The target, a DNA-binding helix-turn-helix protein from [Clostridium] leptum: MKNLFGAILQELRKDHKITQKDLADILGVTSKTISNYETGSQFPDLLIIIKLAEYFDVNMDYLGGRTRISSKWETIEKGLEVNNLNLNLDDLLTLDNEDKKLIISFIKRLRKQKSYPQKNKNSI

The starting binder, a nanobody: QVQLQESGGGLVQPGGSLRLSCAASGTNVKLNNMGWYRQAPGKERELVASITSKSRTLYAESVEGRFTISRDNVKNTLYLQMNSLKPEDTAMYYCRDFDTDSWGQGTQVTVSS

Predicted complex (target, then binder):
């Protein structure tokens, strides 16, 4: 899996409909430098990576290719908040396997019943 | 039909301020990725400020801290607030909707004494 960062950067850039030159203008680098980032012949410093993650609204692990879940942690926590239920992600993750299976089966039944939108590969 | 119409350009003294407006029709400013470009005489058009559909902003180093991109979803209008203007900010400024690949006609900003 060479250059996962470069491929992810190119995907994000194309999804936002901006050119390599547009990114170069904003980041204060050349279009060749952006091309090198995307091909993997050059890697940006940490500050540029942070700017890219903030701009594209993705977590650092996604941009680095460690996960396909692009949502920021705080966005996931807000999506799981329900008034007066005091649920956090840690409560969910520490359940034993049988309780997890029960919750998953309940979620699947509710999704069938209510016709929710299809899950995005890059979201929970 | 997507239409973008810039306004608010003009002649201003160094250190002055201008607010550019980009009134949009046929598209929804709230939902789209948008940006401001400029083109100085003899130079290529360059992106100087952008705002994503999630309201994340990014600025070129040359304008960061002086320019602010924003939008008014009720008026369906994109703005560029330009403060502390310098002669090197003199350019034709263009609004672009990235999602529709639409451009305005441009508005001239001239910074000189």
């Amino acid at each position: 899996m060479k250059n996962l960062f470069g491929a992810i950067l190119q995907e994000l850039r194309k999804d936002h409909k901006i050119t390599q030159k547009d990114l170069a203008d904003i980041l204060g680098v050349t279009s060749k430098t952006i091309s090198n980032y995307e091909t993997g012949s050059q890697f940006p410093d940490l500050l540029i990576i942070i700017k890219l993650a903030e701009y594209f609204d993705v977590n650092m692990d996604y941009l680095g290719g460690r996960t396909r879940i692009s949502s920021k942690w705080e966005t996931i926590e807000k999506g799981l908040e329900v008034n007066n239920l005091n649920l956090n992600l840690d409560d969910l993750l520490t359940l034993d396997n049988e309780d997890k299976k029960l919750i998953i089966s309940f979620i699947k039944r509710l999704r069938k019943q209510k016709s929710y939108p299809q899950k995005n590969k890059n979201s929970i | 039909q997507v239409q973008l119409q810039e306004s608010g350009g003009g002649l201003v003294q160094p250190g002055g301020s201008l607010r550019l407006s980009c009134a949009a029709s046929g598209t929804n400013v709230k939902l789209n990725n948008m940006g401001w470009y400029r083109q100085a005489p003899g130079k290529e058009r360059e992106l100087v400020a952008s705002i994503t559909s999630k309201s994340r902003t990014l600025y070129a180093e040359s304008v960061e801290g002086r320019f602010t991109i924003s939008r008014d979803n009720v008026k369906n209008t994109l703005y560029l607030q330009m403060n502390s203007l310098k002669p090197e900010d003199t350019a034709m400024y263009y609004c672009r909707d990235f999602d529709t690949d639409s451009w305005g006609q441009g508005t001239q900003v001239t910074v000189s004494s």

The site is mostly helical, taking in the target's His16, the stretch from Lys21 to Ile26, and Tyr55, with Lys17, Ile18 and Asp57 in neighbouring loops. Residues are numbered sequentially along each chain, not by an antibody scheme. Each step makes substitutions in the working design, the best binder so far, and is compared with it. All structures and binding effects here are computed estimates that experiments would have to confirm.

Should binding worsen with asparagine in place of the binder's Ser50, tryptophan in place of Leu58 and lysine in place of Phe98? Ser50 hydrogen-bonds to the target's Tyr55, Leu58 rests against Ile26 and Tyr55, and Phe98 against Ile18. Yes, predicted binding is far worse, and the starting design stays. No reliable pose emerges, and the blame cannot be divided among the substitutions.

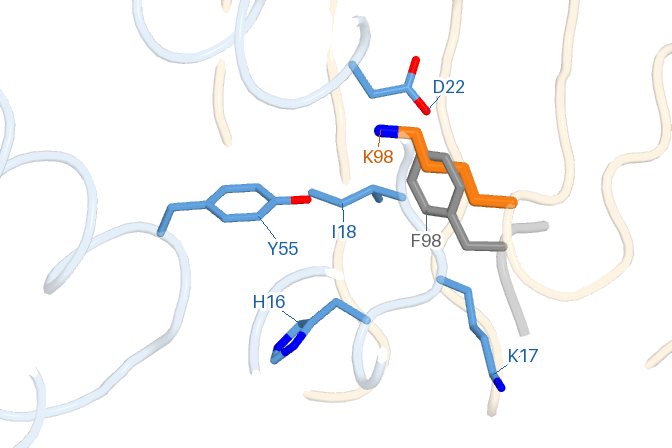
Lysine in place of Phe98 near the target's Lys17 and Ile18, with the old side chain gray, the new one orange and target residues blue. Here and below, any dashes link polar atoms that lie close in one sampled model; the description keeps to bonds found in a majority of the models.

With just glycine in place of Leu58, the CDR2 residue lying against the target's Ile26 and Tyr55, how well does the nanobody bind? It is predicted to do better than before, and this becomes the working design. Glycine only grazes those two residues, so the contacts do not explain the gain. Leucine may simply fit awkwardly there.

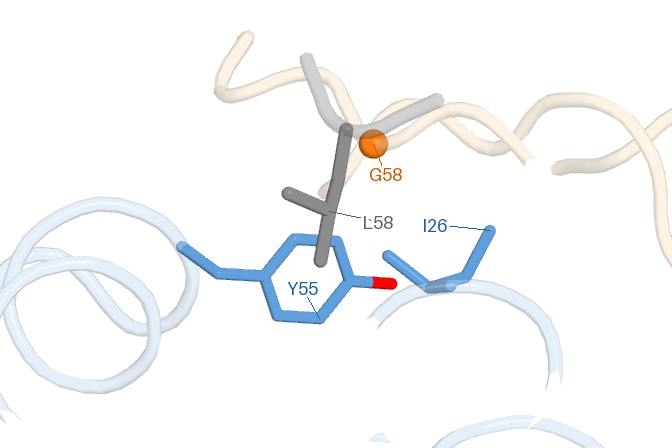
Glycine in place of Leu58, beside the target's Ile26 and Tyr55.

Is alanine in place of Ser50, which hydrogen-bonds to the target's Tyr55 from CDR2, bad news? Yes, predicted binding suffers badly, and the variant is dropped. It has no dependable pose. Alanine is serine without the hydroxyl, which suggests that this small hydrogen bond matters a great deal.

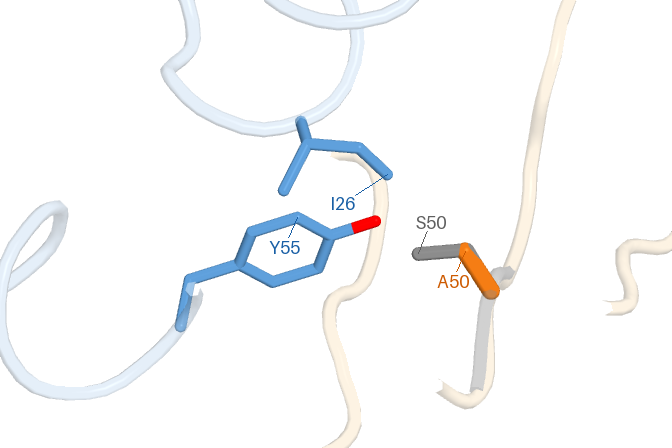
Alanine in place of Ser50, overlaid on the earlier pose near the target's Ile26 and Tyr55.

Do lysine in place of Ser50, tyrosine in place of Arg56 and methionine in place of Phe98 make a weaker binder? On the target, Ser50 bonds to Tyr55, Arg56 lies against Tyr55 and forms a salt bridge with Asp57, and Phe98 covers Lys17 and Ile18. Yes, a much weaker one is predicted, and none is kept. The pose is uncertain. Losing the serine could be enough, though the other substitutions may contribute.

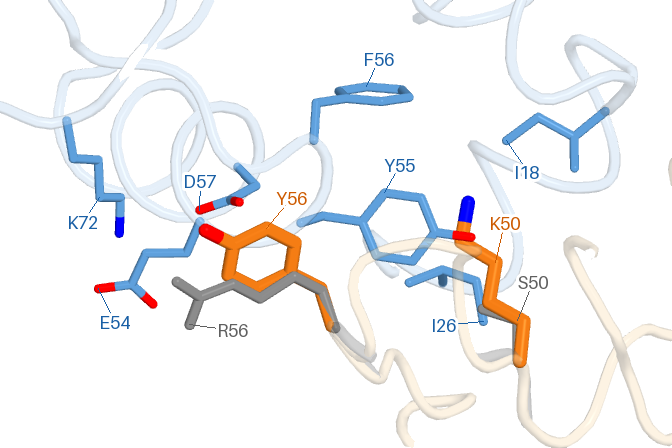
Tyrosine in place of Arg56 and lysine in place of Ser50, overlaid on the earlier pose around the target's Tyr55 and Asp57.

Do glycine in place of Ser50 and glutamate in place of Gly58 undermine the working design? The serine bonds to the target's Tyr55, while Gly58 hardly reaches Ile26 and Tyr55. Yes, they undermine it severely in the prediction, and both are discarded. No convincing pose is found. The hydroxyl is gone again, and a charge beside the target's nonpolar Ile26 may add to the cost.

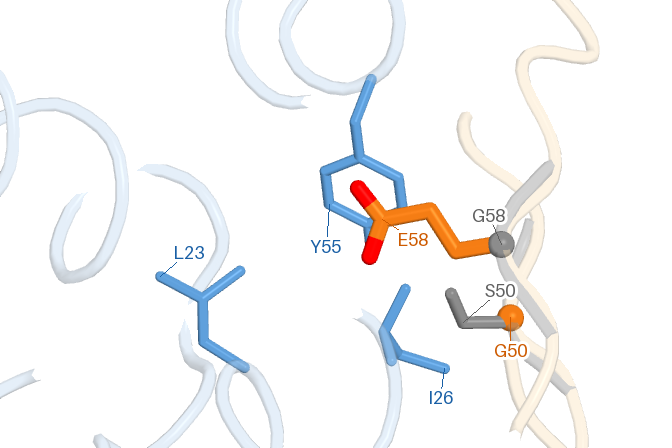
Glycine in place of Ser50 and glutamate in place of Gly58, overlaid on the earlier pose by the target's Ile26 and Tyr55.

Would a variant with histidine in place of Asn33, lysine in place of Tyr59 and glutamine in place of Asp99 beat the working design? Asn33, in CDR1, sits against the target's His16, while Tyr59 brushes Asp25 and Ile26, and Asp99 brushes Lys17. Probably not; it is predicted to fall far short and is set aside. With no trustworthy pose, the cause is unclear.

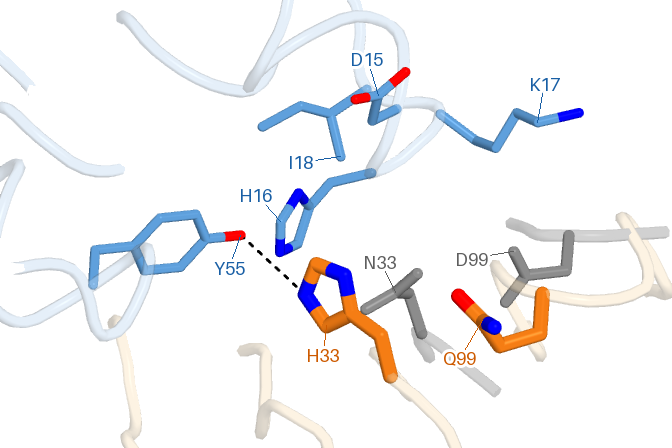
Histidine in place of Asn33 and glutamine in place of Asp99, near the target's His16 and Lys17.

Should the nanobody bind worse with aspartate in place of Asn33, methionine in place of Gly58 and glycine in place of Asp99? Asn33 meets the target's His16, Gly58 skims Ile26 and Tyr55, and Asp99 skims Lys17. No, it is predicted to bind better, and all three are carried forward. Asp33 hydrogen-bonds to the target's His16, Met58 lies against Ile26, Lys51 and Tyr55, and Gly99 still only skims Lys17. The binder's Ala60 also gains contact with Ile26, though its Glu46 sits near the like-charged Asp25. A carboxylate is a good partner for histidine, and flexible methionine may settle where branched leucine fits poorly, but no substitution can be credited alone.

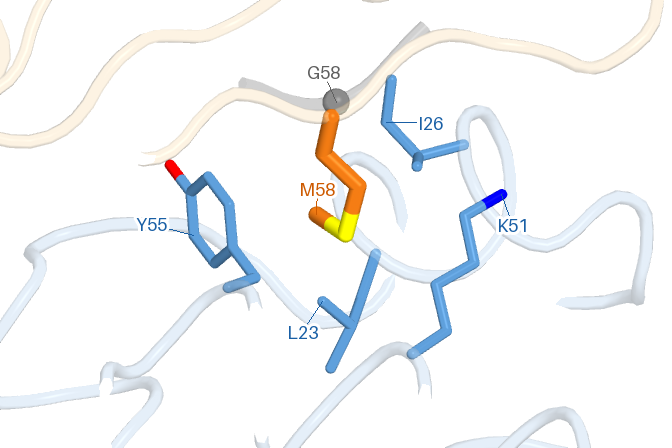
Methionine in place of Gly58, among the target's Ile26, Lys51 and Tyr55.

How well does it bind with tyrosine in place of Ser50, which touches and hydrogen-bonds to the target's Tyr55? Far less well, the prediction says, so serine stays. The tyrosine bonds to the target's His16 instead and presses on Ile18 and Tyr55. Meanwhile the binder's Thr52 and Arg56 lose their packing on Tyr55, and Lys54 its packing on Asp57. The large ring seems to prop CDR2 away from the target.

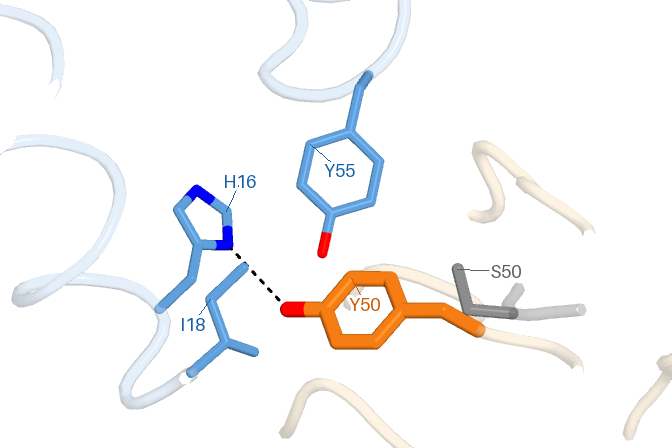
Tyrosine in place of Ser50, with the target's His16, Ile18 and Tyr55.

Are asparagine in place of Ser55 and serine in place of Thr100, two binder residues without steady target contact, bad news? No, the news is neutral: predicted binding is about the same, and the working design is unchanged. Neither new residue engages the target, which probably explains the tolerance, although the binder's Phe98 loses its contact with Lys17.

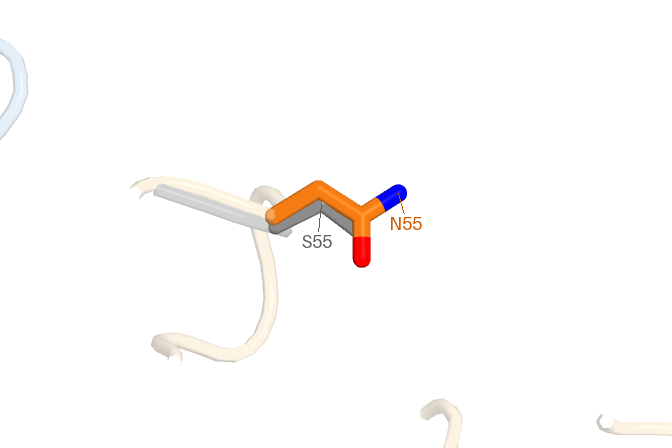
Asparagine in place of Ser55, with no target residue close enough to draw.

Do proline in place of Thr57, which lightly touches the target's Tyr55, and asparagine in place of Gly99, which lightly touches its Lys17, weaken the binder? Yes, greatly by prediction, and neither is retained. Neither new residue holds a contact, and the binder's Ala60 leaves the target's Ile26. Proline may distort the CDR2 backbone, but its effect is not tested alone.

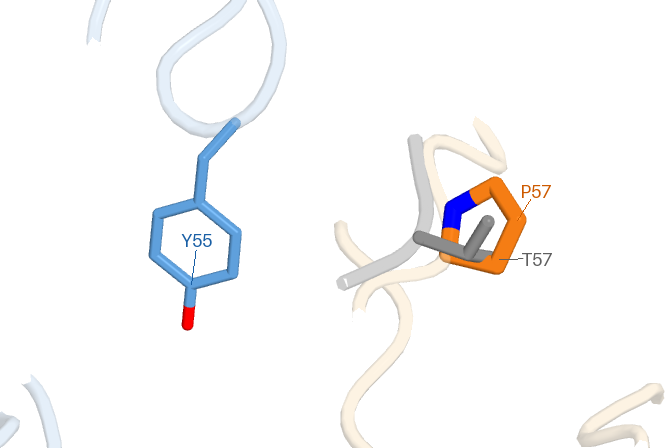
Proline in place of Thr57, near the target's Tyr55.

Does serine in place of Phe98, the CDR3 ring resting on the target's Lys17 and Ile18, undermine the working design? Yes, computed binding drops sharply, so the ring stays. Serine only just reaches the target's His16 and Lys17. It is likely too small and polar to cover Ile18.

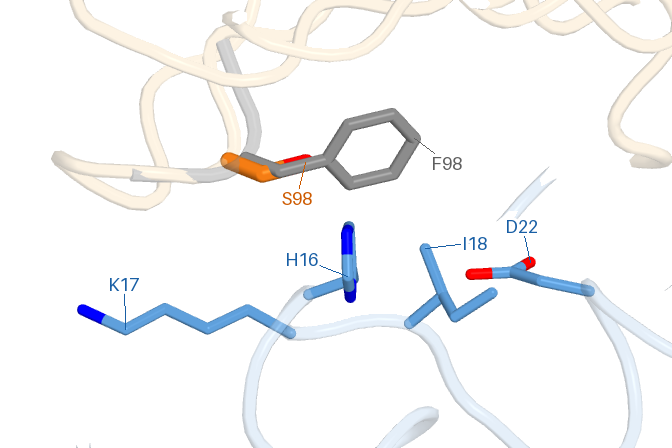
Serine in place of Phe98, near the target's His16, Lys17 and Ile18.

Would glutamate in place of Phe98, again replacing the ring on the target's Lys17 and Ile18, beat the working design? Probably not; it is expected to fall well short and is rejected. No firm pose appears. Any attraction to Lys17 apparently cannot make up for the lost nonpolar packing, and the target's nearby Asp22 may repel the new charge.

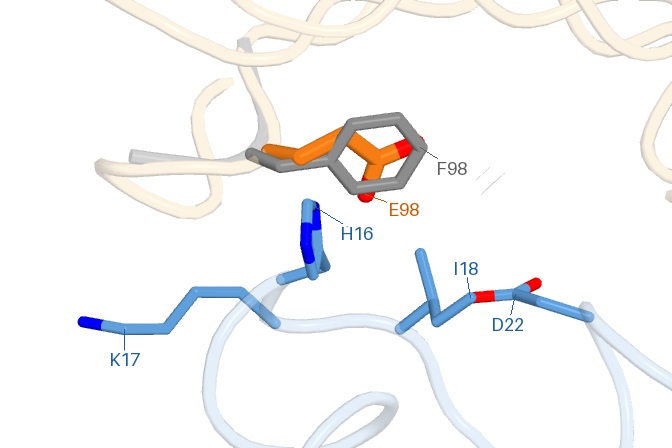
Glutamate in place of Phe98, overlaid on the earlier pose by the target's Lys17, Ile18 and Asp22.

Should binding be worse with asparagine in place of Asp33, which bonds to the target's His16, and glutamine in place of Phe98, which lies on its Lys17 and Ile18? Yes, far worse in the prediction, and both are dropped. The pose is unresolved. Since the starting design docks with Asn33, the missing ring is the likelier cause.

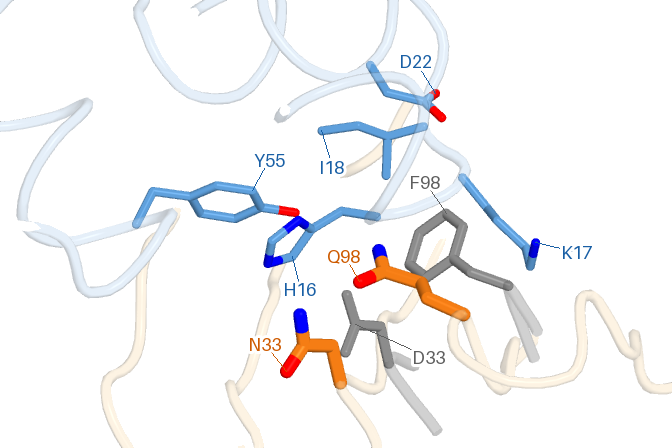
Glutamine in place of Phe98 and asparagine in place of Asp33, near the target's His16, Lys17 and Ile18.

After valine in place of Tyr59 and lysine in place of Arg96, how well does the nanobody bind? Tyr59 now makes a backbone hydrogen bond with the target's Lys51, and Arg96 forms a salt bridge with its Asp22. The variant is predicted to bind better than before, and it becomes the working design. Val59 only grazes the target's Ile26, and Lys96 has no steady contact. The contacts leave the gain unexplained, but neither lost bond appears essential.

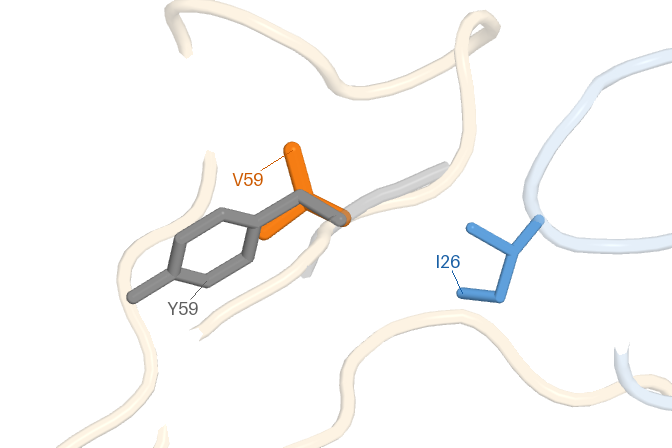
Valine in place of Tyr59, beside the target's Ile26.

Are arginine in place of Thr52, tyrosine in place of Arg56 and serine in place of Gly99 bad news? On the target, Thr52 nestles against His16 and Tyr55, Arg56 touches Tyr55 and pairs with Asp57, and Gly99 brushes Lys17. Yes, predicted binding suffers heavily, and none is adopted. There is no credible pose. Crowding at position 52 and the lost salt bridge are both plausible causes.

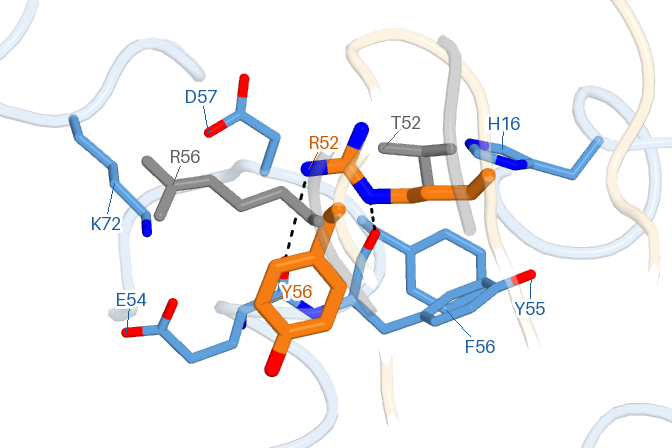
Tyrosine in place of Arg56 and arginine in place of Thr52, overlaid on the earlier pose near the target's His16, Tyr55 and Asp57.

Do serine in place of Asp33 and tyrosine in place of Arg56 make a weaker binder? Asp33 bonds to the target's His16, while Arg56 lies on Tyr55 and pairs with Asp57, close to the like-charged Lys72. Yes, a far weaker one is expected, and the working design stands. Again no pose is reliable. Relieving repulsion from Lys72 may not repay the lost polar bonds, though tyrosine is never tried here alone.

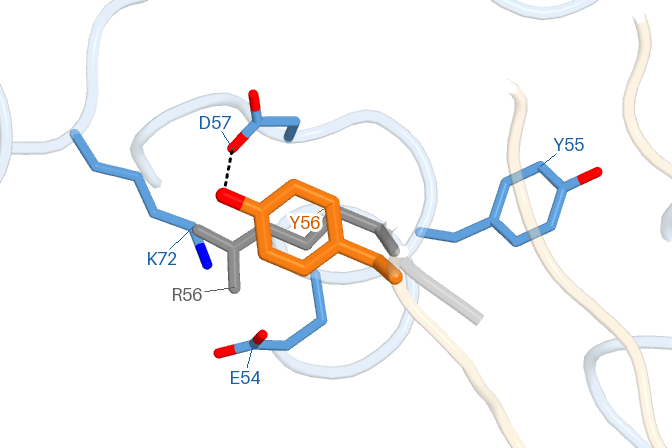
Tyrosine in place of Arg56, overlaid on the earlier pose by the target's Tyr55, Asp57 and Lys72.

Does tryptophan in place of Ser50, the hydrogen-bond partner of the target's Tyr55, undermine the working design? Yes, predicted binding falls steeply, and serine is kept. Tryptophan reaches the target's His16, Ile18 and Phe56, but the bond to Tyr55 disappears, as does the packing of the binder's Arg56 on that residue. As with tyrosine, added bulk seems to disrupt more than it supplies.

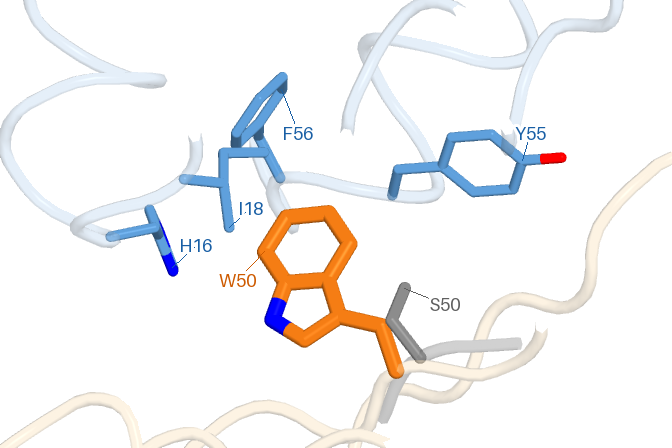
Tryptophan in place of Ser50, among the target's His16, Ile18, Tyr55 and Phe56.

The best design overall differs from the start by Asp33, Met58, Val59, Lys96 and Gly99. It is predicted to bind far better, with moderate confidence in the modelled interface.

Its sequence: QVQLQESGGGLVQPGGSLRLSCAASGTNVKLNDMGWYRQAPGKERELVASITSKSRTMVAESVEGRFTISRDNVKNTLYLQMNSLKPEDTAMYYCKDFGTDSWGQGTQVTVSS

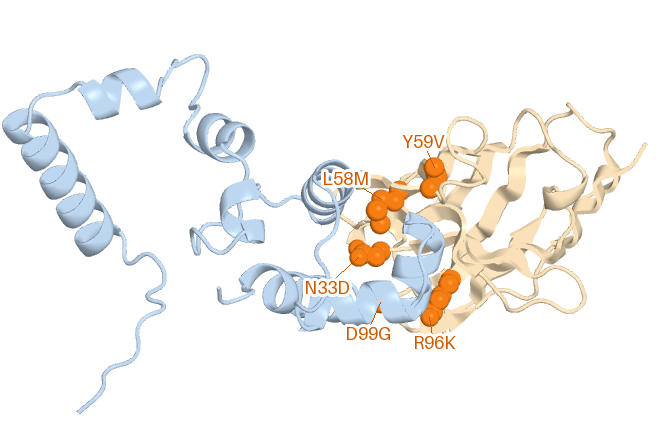
The final complex, with the target pale blue, the binder pale orange and side chains that differ from the start as orange spheres.

So what does this target want from a binder? The predictions most clearly favor serine at position 50, small and able to hydrogen-bond to the target's Tyr55, and phenylalanine at 98, covering its Lys17 and Ile18. With less direct evidence, they favor aspartate at 33 for the target's His16, flexible nonpolar methionine at 58 for Ile26 and Tyr55, compact threonine at 52, and positive Lys54 and Arg56 facing the target's Asp57. The binder's framework supplies the rest, with Tyr37, Glu44, Arg45, Leu47, Ala60 and Glu61 lining the target from Lys21 to Ile26, though none of these is varied. The predictions argue against removing the hydroxyl or adding bulk at 50, and against polar or charged residues at 98. Tyrosine at 56 and proline at 57 are also suspect, although each appears only alongside other substitutions.